The starting design was a nanobody (VHH) of 124 residues, modelled against the ribosomal processing cysteine protease Prp from Erysipelotrichaceae. Numbering is sequential along each chain, not by an antibody scheme.

Target sequence: MIYVYLNQKDRQIGSVKITGHADSTTETLDLVCAEVSAVSVGILNAIDTLCEGSCLIQMESGFVSIEVQSNSDTLQIILKTLVIQLETIINTNKKYIKMIRREV

Starting nanobody: QVQLVESGGGLVQAGGSLRLSCAASERNLGGYTFGWFRQAPGKEREFVAAIRWFSGRTDYADSVKGRFTISRDNNKNTISLQMNSLKPEDTAVYYCAAVLFASSMRPESYYKHWGQGTQVTVSS

This is the structural model for those sequences.
């Protein structure tokens, strides 16, 4: 099971954490893990390229953590794009991936 | 997962140049940061230089800035370290290292994959 943890305050994303996308027991879960991994790497490169130094980032096999350190409108567009892409995956894979939203 | 093999070490006179190469065995390097670290006998391993594979963004230790250049070649999946104006204090074993994306490029503890190292000796 892949979990996406989203923390928000006043409609601004404060953090995104993704877990469970490295270990798969079925072919379908393997595909969902690959989709999540590709989206994650792409967004991390976008943050590094367009908003260098804005986030505390950790990435390992099956784990991604993005914590906002220096917010901007550009960074929020990138993070909202990540959330939309993850929601797109969830919409057709509800058995394998969930989003957990928290207002902080 | 990613395997790293360094080459290009050797003996060189002070003021000379060497080019180190690191071959990376991985299908997709786009999420990786690559670093060069070095360890002189009896000293702790220290950061030398790093590069983000995708963006090409670099960072250098103050002691090598202006003398060393890190680069990557997308076609060959290699990372290179051009070392110019070499000094005896540059004598060390040089290690190529990699991590799947991290916030900072400098901390050794972030790097998960390491090569075996290549010896660089700078004679006076």
């Amino acid at each position: 099971m892949i979990y996406v943890y989203l923390n928000q305050k006043d409609r601004q994303i404060g953090s995104v954490k993704i877990t469970g996308h490295a270990d798969s027991t079925t072919e379908t879960l393997d595909l969902v893990c690959a989709e999540v991994s590709a989206v994650s790497v792409g967004i991390l490169n976008a943050i590094d390229t367009l908003c260098e130094g804005s986030c505390l980032i950790q990435m390992e096999s099956g784990f991604v953590s993005i914590e906002v350190q220096s917010n901007s409108d550009t960074l929020q567009i990138i993070l909202k794009t990540l959330v939309i892409q993850l929601e797109t995956i969830i919409n057709t894979n509800k058995k394998y991936i969930k989003m957990i939203r928290r207002e902080v | 997962q990613v395997q790293l093999v360094e080459s290009g070490g050797g003996l060189v006179q002070a003021g000379g140049s060497l080019r180190l190469s690191c071959a990376a065995s991985e299908r997709n390097l786009g999420g990786y940061t690559f670093g060069w670290f070095r360890q002189a006998p009896g000293k702790e391993r220290e950061f030398v230089a790093a590069i983000r594979w995708f963006s090409g963004r670099t960072d250098y230790a103050d002691s090598v800035k202006g003398r060393f250049t890190i680069s990557r070649d997308n076609n060959k999946n290699t990372i290179s370290l051009q070392m110019n104006s070499l000094k005896p204090e540059d004598t060390a074993v040089y290690y190529c290292a990699a991590v799947l994306f991290a916030s900072s490029m400098r901390p050794e503890s972030y790097y998960k994959h390491w090569g075996q190292g290549t010896q660089v000796t700078v004679s006076s």

The binder sat across a target helix and the neighbouring strand. In CDR1, the G30 backbone hydrogen-bonded to the helix at N45. In CDR2, F54 rested on N45, while R52 and R57 faced an acidic patch formed by the target's D48 and E52. In CDR3, F101 bridged helix and strand, and L100 and S103 met the strand at M59 and I57.

Nothing was measured in a lab: every structure and outcome here was computed. Each mutant was made from the running best, initially the starting design. Substituted residues are always the binder's, and the residues they contact are the target's.

## Mutant 1: R57->Y

R57 formed salt bridges with D48 and E52, lay against E52 and hydrogen-bonded to the D48 backbone. Following R57->Y, the complex showed impaired predicted binding. No reliable pose emerged, but a bulky, neutral ring was probably a poor partner for two carboxylates.

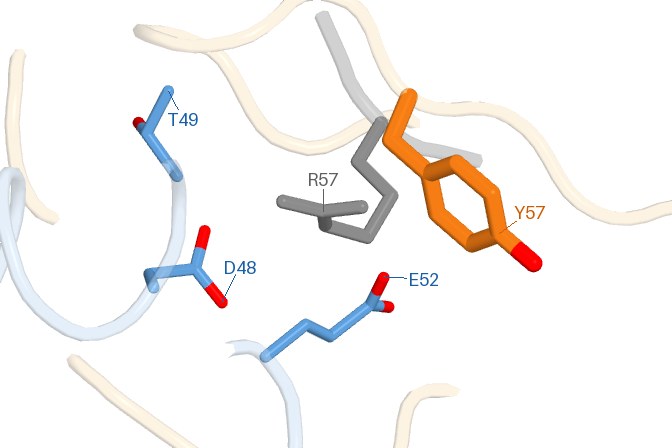
R57->Y near target D48, T49 and E52, with the old side chain gray, the new one orange and target residues blue. Here and below, any dashes link polar atoms that lie close in one sampled model; only those that persist from model to model count as bonds in the text.

## Mutant 2: R52->V

R52 leaned on D48 and made a salt bridge with it. Relative to the running best, R52->V gave a roughly equivalent predicted binder and was not kept. Valine only grazed D48, while F101 traded contact with I57 for V41. The salt bridge appeared dispensable, perhaps because R57 also paired with D48.

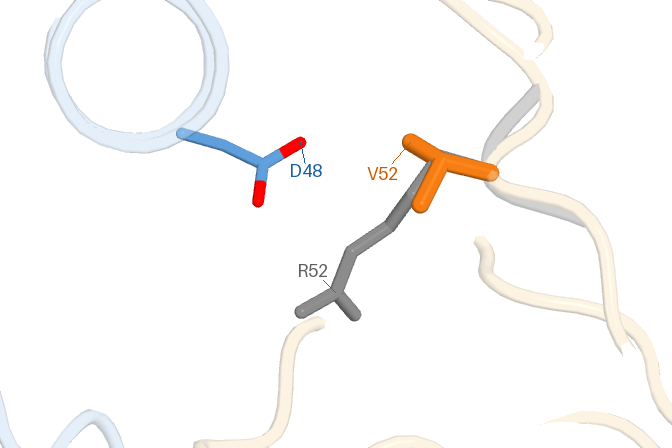
R52->V beside target D48.

## Mutant 3: R57->T and F101->Y

R57 engaged the acidic patch, and F101 touched L44, N45, D48, I57 and M59. For the variant with R57->T and F101->Y, predicted affinity fell. The pose was uncertain, and neither substitution could be blamed alone. Threonine may have fallen short of the acids, or tyrosine's hydroxyl may have been awkward to bury.

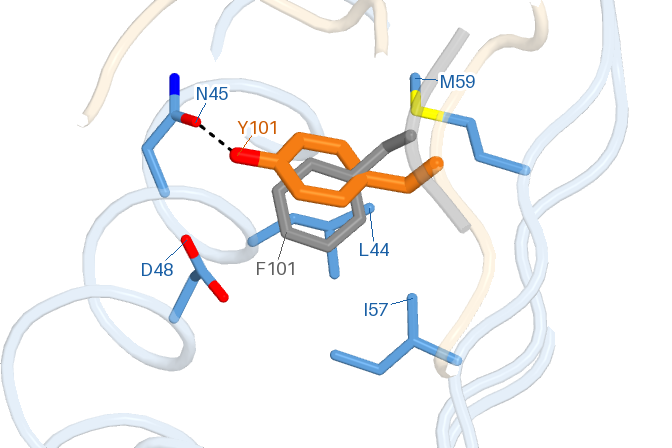
F101->Y among target L44, N45, D48, I57 and M59.

## Mutant 4: A102->G

A102, in CDR3, only brushed I57. A102->G was worth a look because predicted binding hardly moved, leaving the running best in place. Glycine brushed I57 too, suggesting that alanine's methyl group had contributed little.

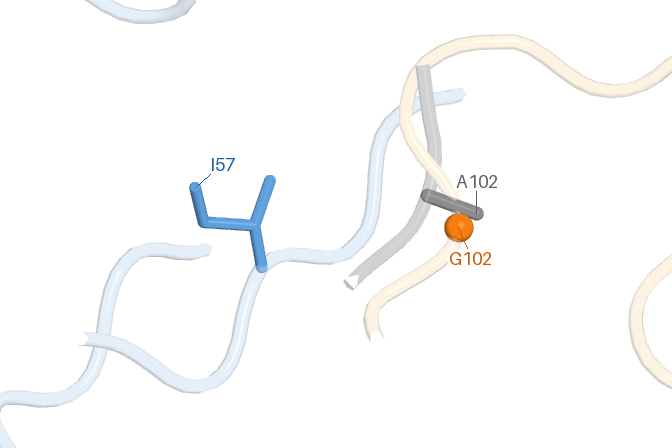
A102->G beside target I57.

## Mutant 5: F54->S

The F54 ring rested on N45 of the helix. Following F54->S, the complex showed severely impaired predicted binding. No trustworthy pose remained to inspect. Serine is small and polar, so it probably could not cover the helix surface as the ring had.

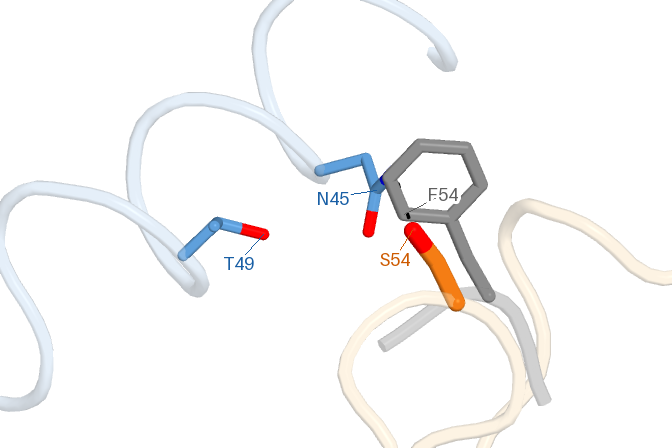
F54->S near target N45 and T49.

## Mutant 6: G31->M and R57->A

G31, in CDR1, lay just within reach of V41, while R57 bonded to D48 and E52. Relative to the running best, G31->M with R57->A made a poorer predicted binder, and its placement was uncertain. Alanine cannot make arginine's side-chain bonds, but methionine may also have crowded CDR1, and the two effects could not be separated.

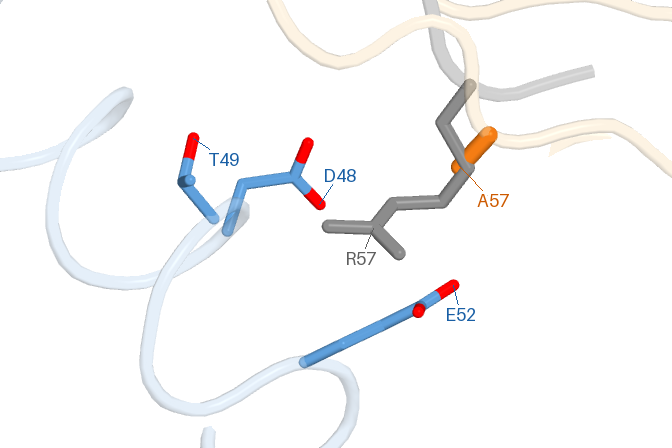
R57->A near target D48, T49 and E52.

## Mutant 7: F101->M

F101 spanned L44, N45 and D48 on the helix and I57 and M59 on the strand. For the F101->M variant, predicted affinity rose, and it became the running best. Methionine stayed against L44 and N45, and its backbone now hydrogen-bonded to that of M59. S103 also gained a bond to the C55 backbone. A slimmer, flexible side chain probably let CDR3 settle against the strand, which mattered more than touching many residues.

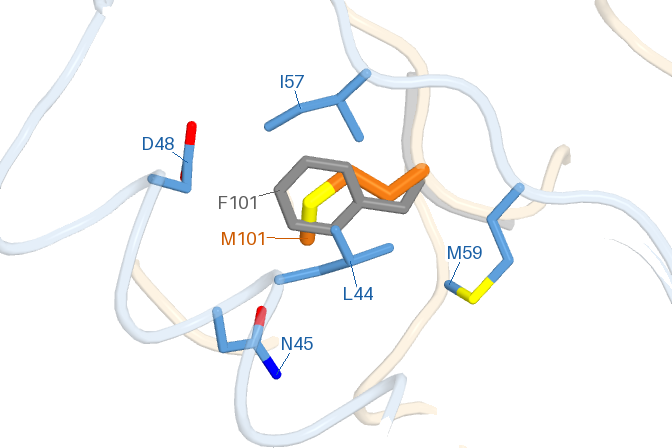
F101->M among target L44, N45, D48, I57 and M59.

## Mutant 8: L100->Y and S103->T

L100 now lay on M59 and E60. S103 touched L56, hydrogen-bonded to the backbones of C55 and I57, and paired its own backbone with I57. L100->Y with S103->T was instructive because it impaired predicted binding. Tyrosine kept M59 but lost E60, and threonine kept everything except the C55 bond. Either loss could have been responsible.

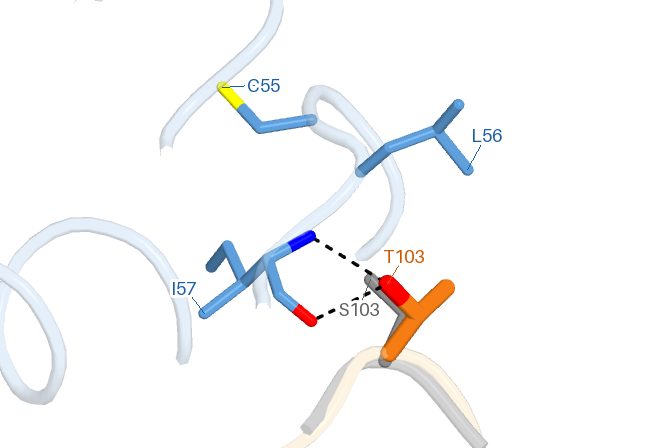
S103->T beside target C55, L56 and I57.

## Mutant 9: R52->Y

R52 still held its contact and salt bridge with D48. Following R52->Y, the complex showed greatly impaired predicted binding, with no dependable pose. Since valine had been tolerated here, lost charge was an unlikely explanation by itself. More plausibly, the rigid ring did not fit beside the helix.

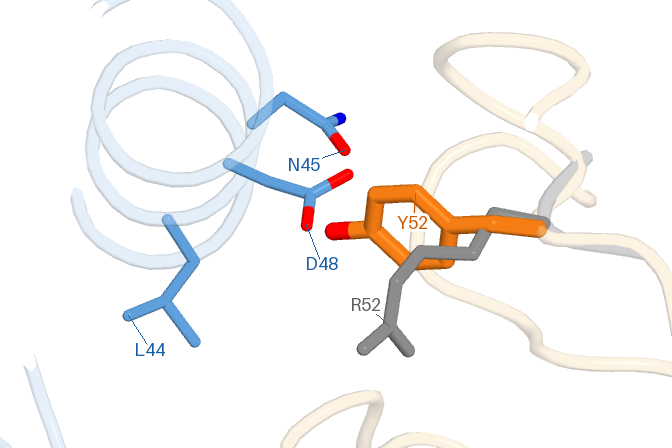
R52->Y, laid onto the earlier design's pose, near target L44, N45 and D48.

## Mutant 10: G31->P and M101->F

G31 skimmed V41, while M101 touched L44 and N45 and paired its backbone with M59. Relative to the running best, G31->P with M101->F made a poorer predicted binder. Proline reached V41 and M59, but G30 lost its bond to N45. Phenylalanine regained its old contacts without the M59 backbone bond. Undoing mutant 7 probably accounted for some of the decline, so proline's own effect was unclear.

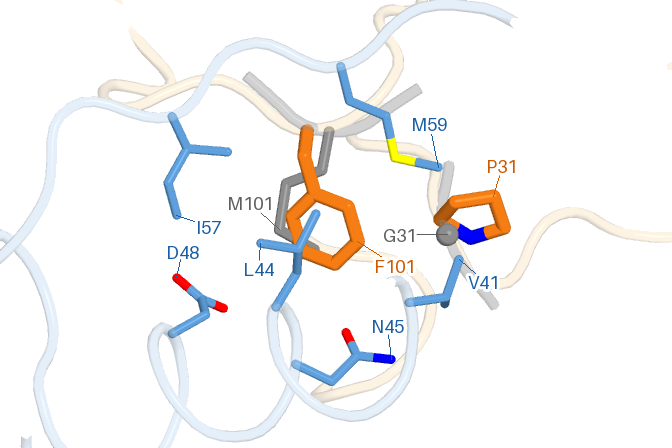
G31->P and M101->F near target V41, L44, N45, D48, I57 and M59.

## Mutant 11: R57->K

R57 lay against E52 and formed salt bridges with both acids. For the R57->K variant, predicted affinity stayed about level, and arginine was retained. Lysine preserved the contact and salt bridge with E52 but not the bridge to D48. A flexible side chain reaching one carboxylate seemed sufficient.

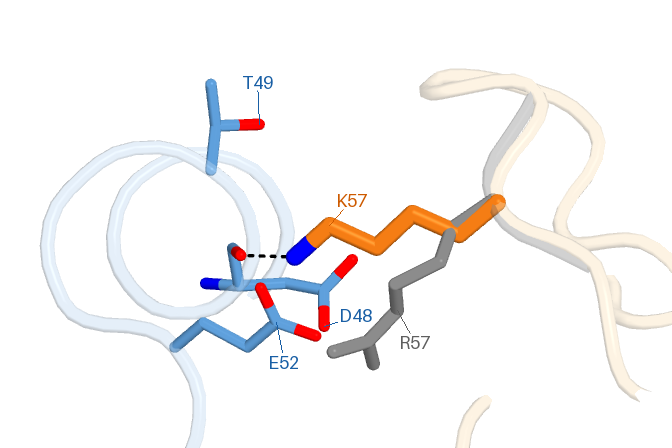
R57->K near target D48, T49 and E52.

## Mutant 12: S55->R

S55, in CDR2, made only glancing contact with D48 and T49. S55->R was worth noting because it weakened predicted binding. Arginine merely grazed T49 and formed no salt bridge. In CDR3, M101 gained packing on M59 but lost the backbone bond there, L100 lost E60, and S103 lost C55. The larger side chain may have shifted the whole binder.

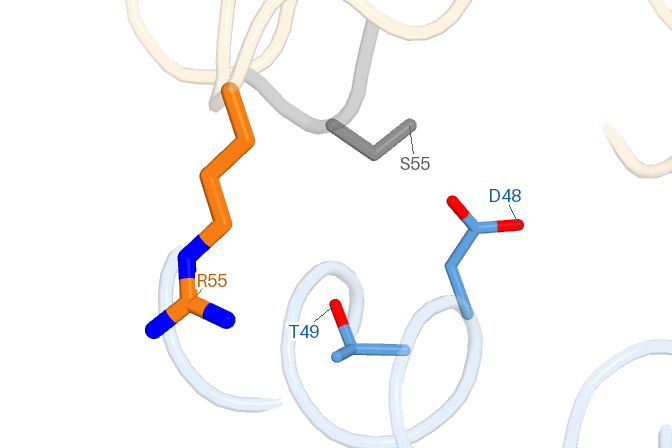
S55->R beside target D48 and T49.

## Mutant 13: L100->M and A102->R

L100 covered M59 and E60, whereas A102 scarcely reached I57 and Q58. Following L100->M and A102->R, the complex showed improved predicted binding, and both were carried forward in the new running best. Methionine kept leucine's partners, while arginine lay along Q58 and formed a salt bridge with E60. The added coverage of the strand was a plausible cause, though neither substitution was tested alone.

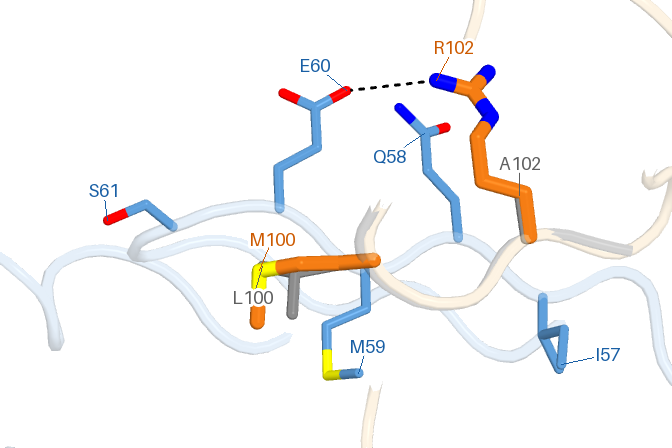
L100->M and A102->R along target I57, Q58, M59, E60 and S61.

## Mutant 14: R102->F

R102 rested on Q58 and paired its charge with E60. Relative to the running best, R102->F gave a comparable predicted binder and was not adopted. The ring lay on Q58 and E60, and M101 gained contact with M59. Covering this surface apparently served about as well as making the salt bridge.

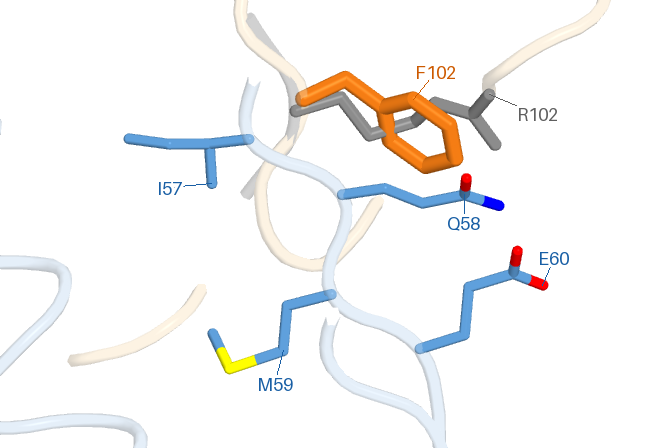
R102->F beside target I57, Q58, M59 and E60.

## Mutant 15: S103->V

S103 touched L56 and hydrogen-bonded to the strand backbone at C55 and I57. For the S103->V variant, predicted affinity fell. Valine kept L56 but lost all those bonds. Elsewhere, M101 picked up D48, and S55 lost a hydrogen bond it had by then formed with D48. The strand seemed to favor a small hydroxyl-bearing residue, and branching may also have hindered threonine in mutant 8.

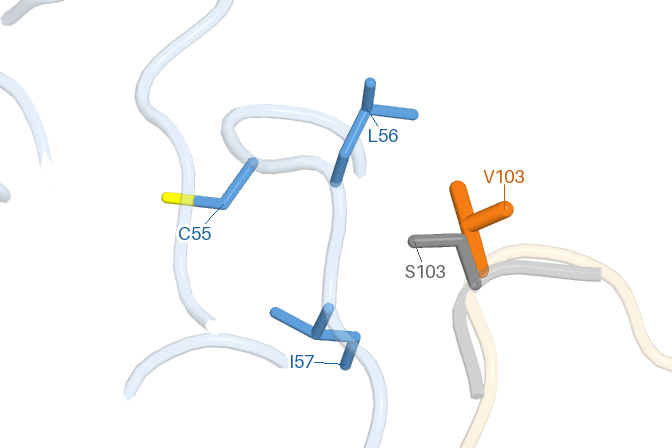
S103->V beside target C55, L56 and I57.

## Mutant 16: M100->V

M100 stretched over M59 and E60. M100->V merited attention because it reduced predicted binding. Valine touched only M59, and the bond from S55 to D48 disappeared again. It was probably too short to reach E60, a contact that tyrosine had also missed in mutant 8.

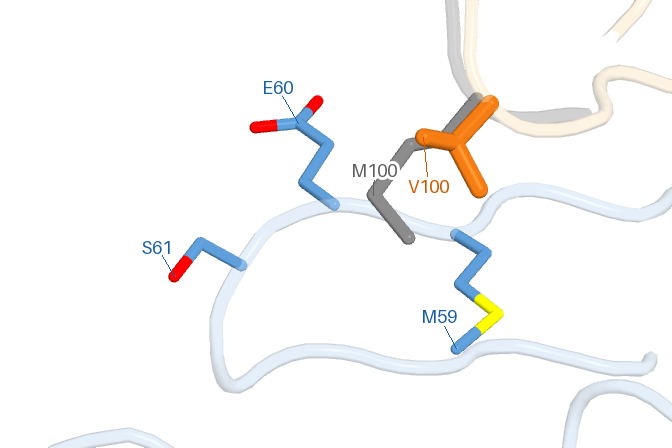
M100->V near target M59, E60 and S61.

## Mutant 17: F54->L

F54 still sat on N45. Following F54->L, the complex showed essentially unchanged predicted binding, and phenylalanine stayed. Leucine also covered N45, while M101 added contacts with D48 and M59. Set beside the serine result, this suggested that the position needed nonpolar bulk but not necessarily a ring.

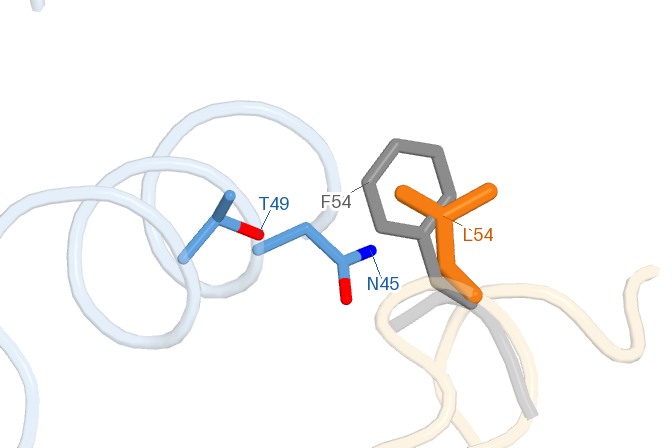
F54->L near target N45 and T49.

## Mutant 18: M101->W

M101 nestled against L44, N45 and I57, with its backbone bonded to M59. Relative to the running best, M101->W made a poorer predicted binder. Tryptophan touched L44, D48 and I57, hydrogen-bonded to N45 and kept the M59 bond, so the contacts did not explain the decline. As with phenylalanine, a rigid ring may have fitted less comfortably than methionine.

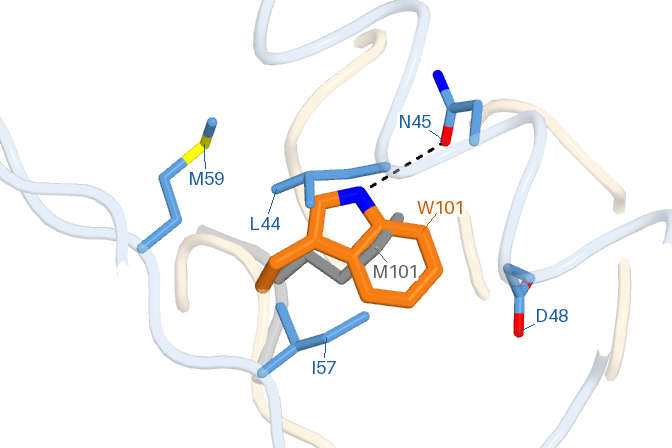
M101->W among target L44, N45, D48, I57 and M59.

## Mutant 19: R57->N

R57 made salt bridges with both acids, lay against E52 and bonded to the D48 backbone. For the R57->N variant, predicted affinity rose, and it became the running best. Asparagine replaced the salt bridges with hydrogen bonds to D48 and E52 and kept the other two contacts. M101 exchanged packing on I57 for M59. Positive charge was evidently optional, and a compact amide may have reached the same partners with less flexibility to lose.

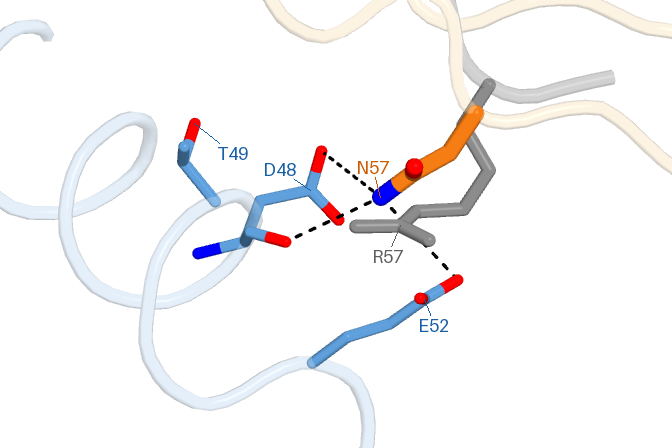
R57->N near target D48, T49 and E52.

## The final design and what the target wants

The overall best was mutant 19, which carried R57->N, L100->M, F101->M and A102->R. It was predicted to bind far better than the starting design, with a confidently modelled interface.

Final nanobody: QVQLVESGGGLVQAGGSLRLSCAASERNLGGYTFGWFRQAPGKEREFVAAIRWFSGNTDYADSVKGRFTISRDNNKNTISLQMNSLKPEDTAVYYCAAVMMRSSMRPESYYKHWGQGTQVTVSS

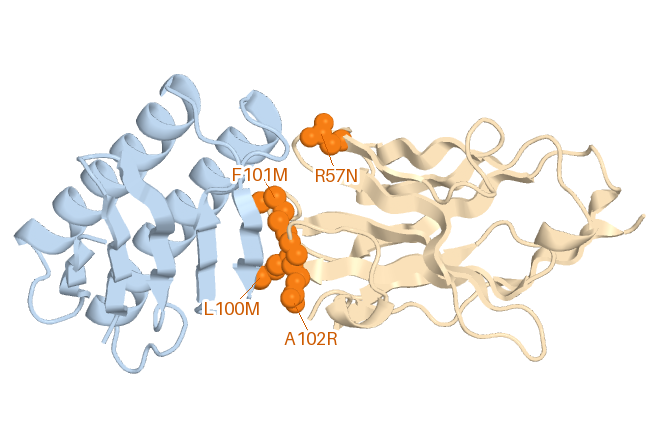
The whole final complex, with the target pale blue, the binder pale orange and side chains that differ from the start as orange spheres.

Along the target strand from C55 to E60, the predictions favor a CDR3 that lies close enough to bond to the backbone. That means flexible methionine at binder position 101, against L44, N45 and M59, and serine at 103, bonding to C55 and I57. Position 100 suits methionine or leucine spanning M59 and E60. At 102, arginine and phenylalanine cover Q58 about equally well.

On the helix side, they favor a sizeable nonpolar residue at binder position 54 over N45, and a hydrogen-bond donor at 57 that reaches the acidic patch. Asparagine did best there, while arginine and lysine were comparable to each other. Position 52 tolerates valine as well as arginine, and the best design retained the bonds from G30 to N45 and from S55 to D48.

Above all, the predictions argue against serine at 54 and tyrosine at 52. They also disfavor tyrosine at 57, arginine at 55, aromatic rings at 101, and valine at 100 or 103.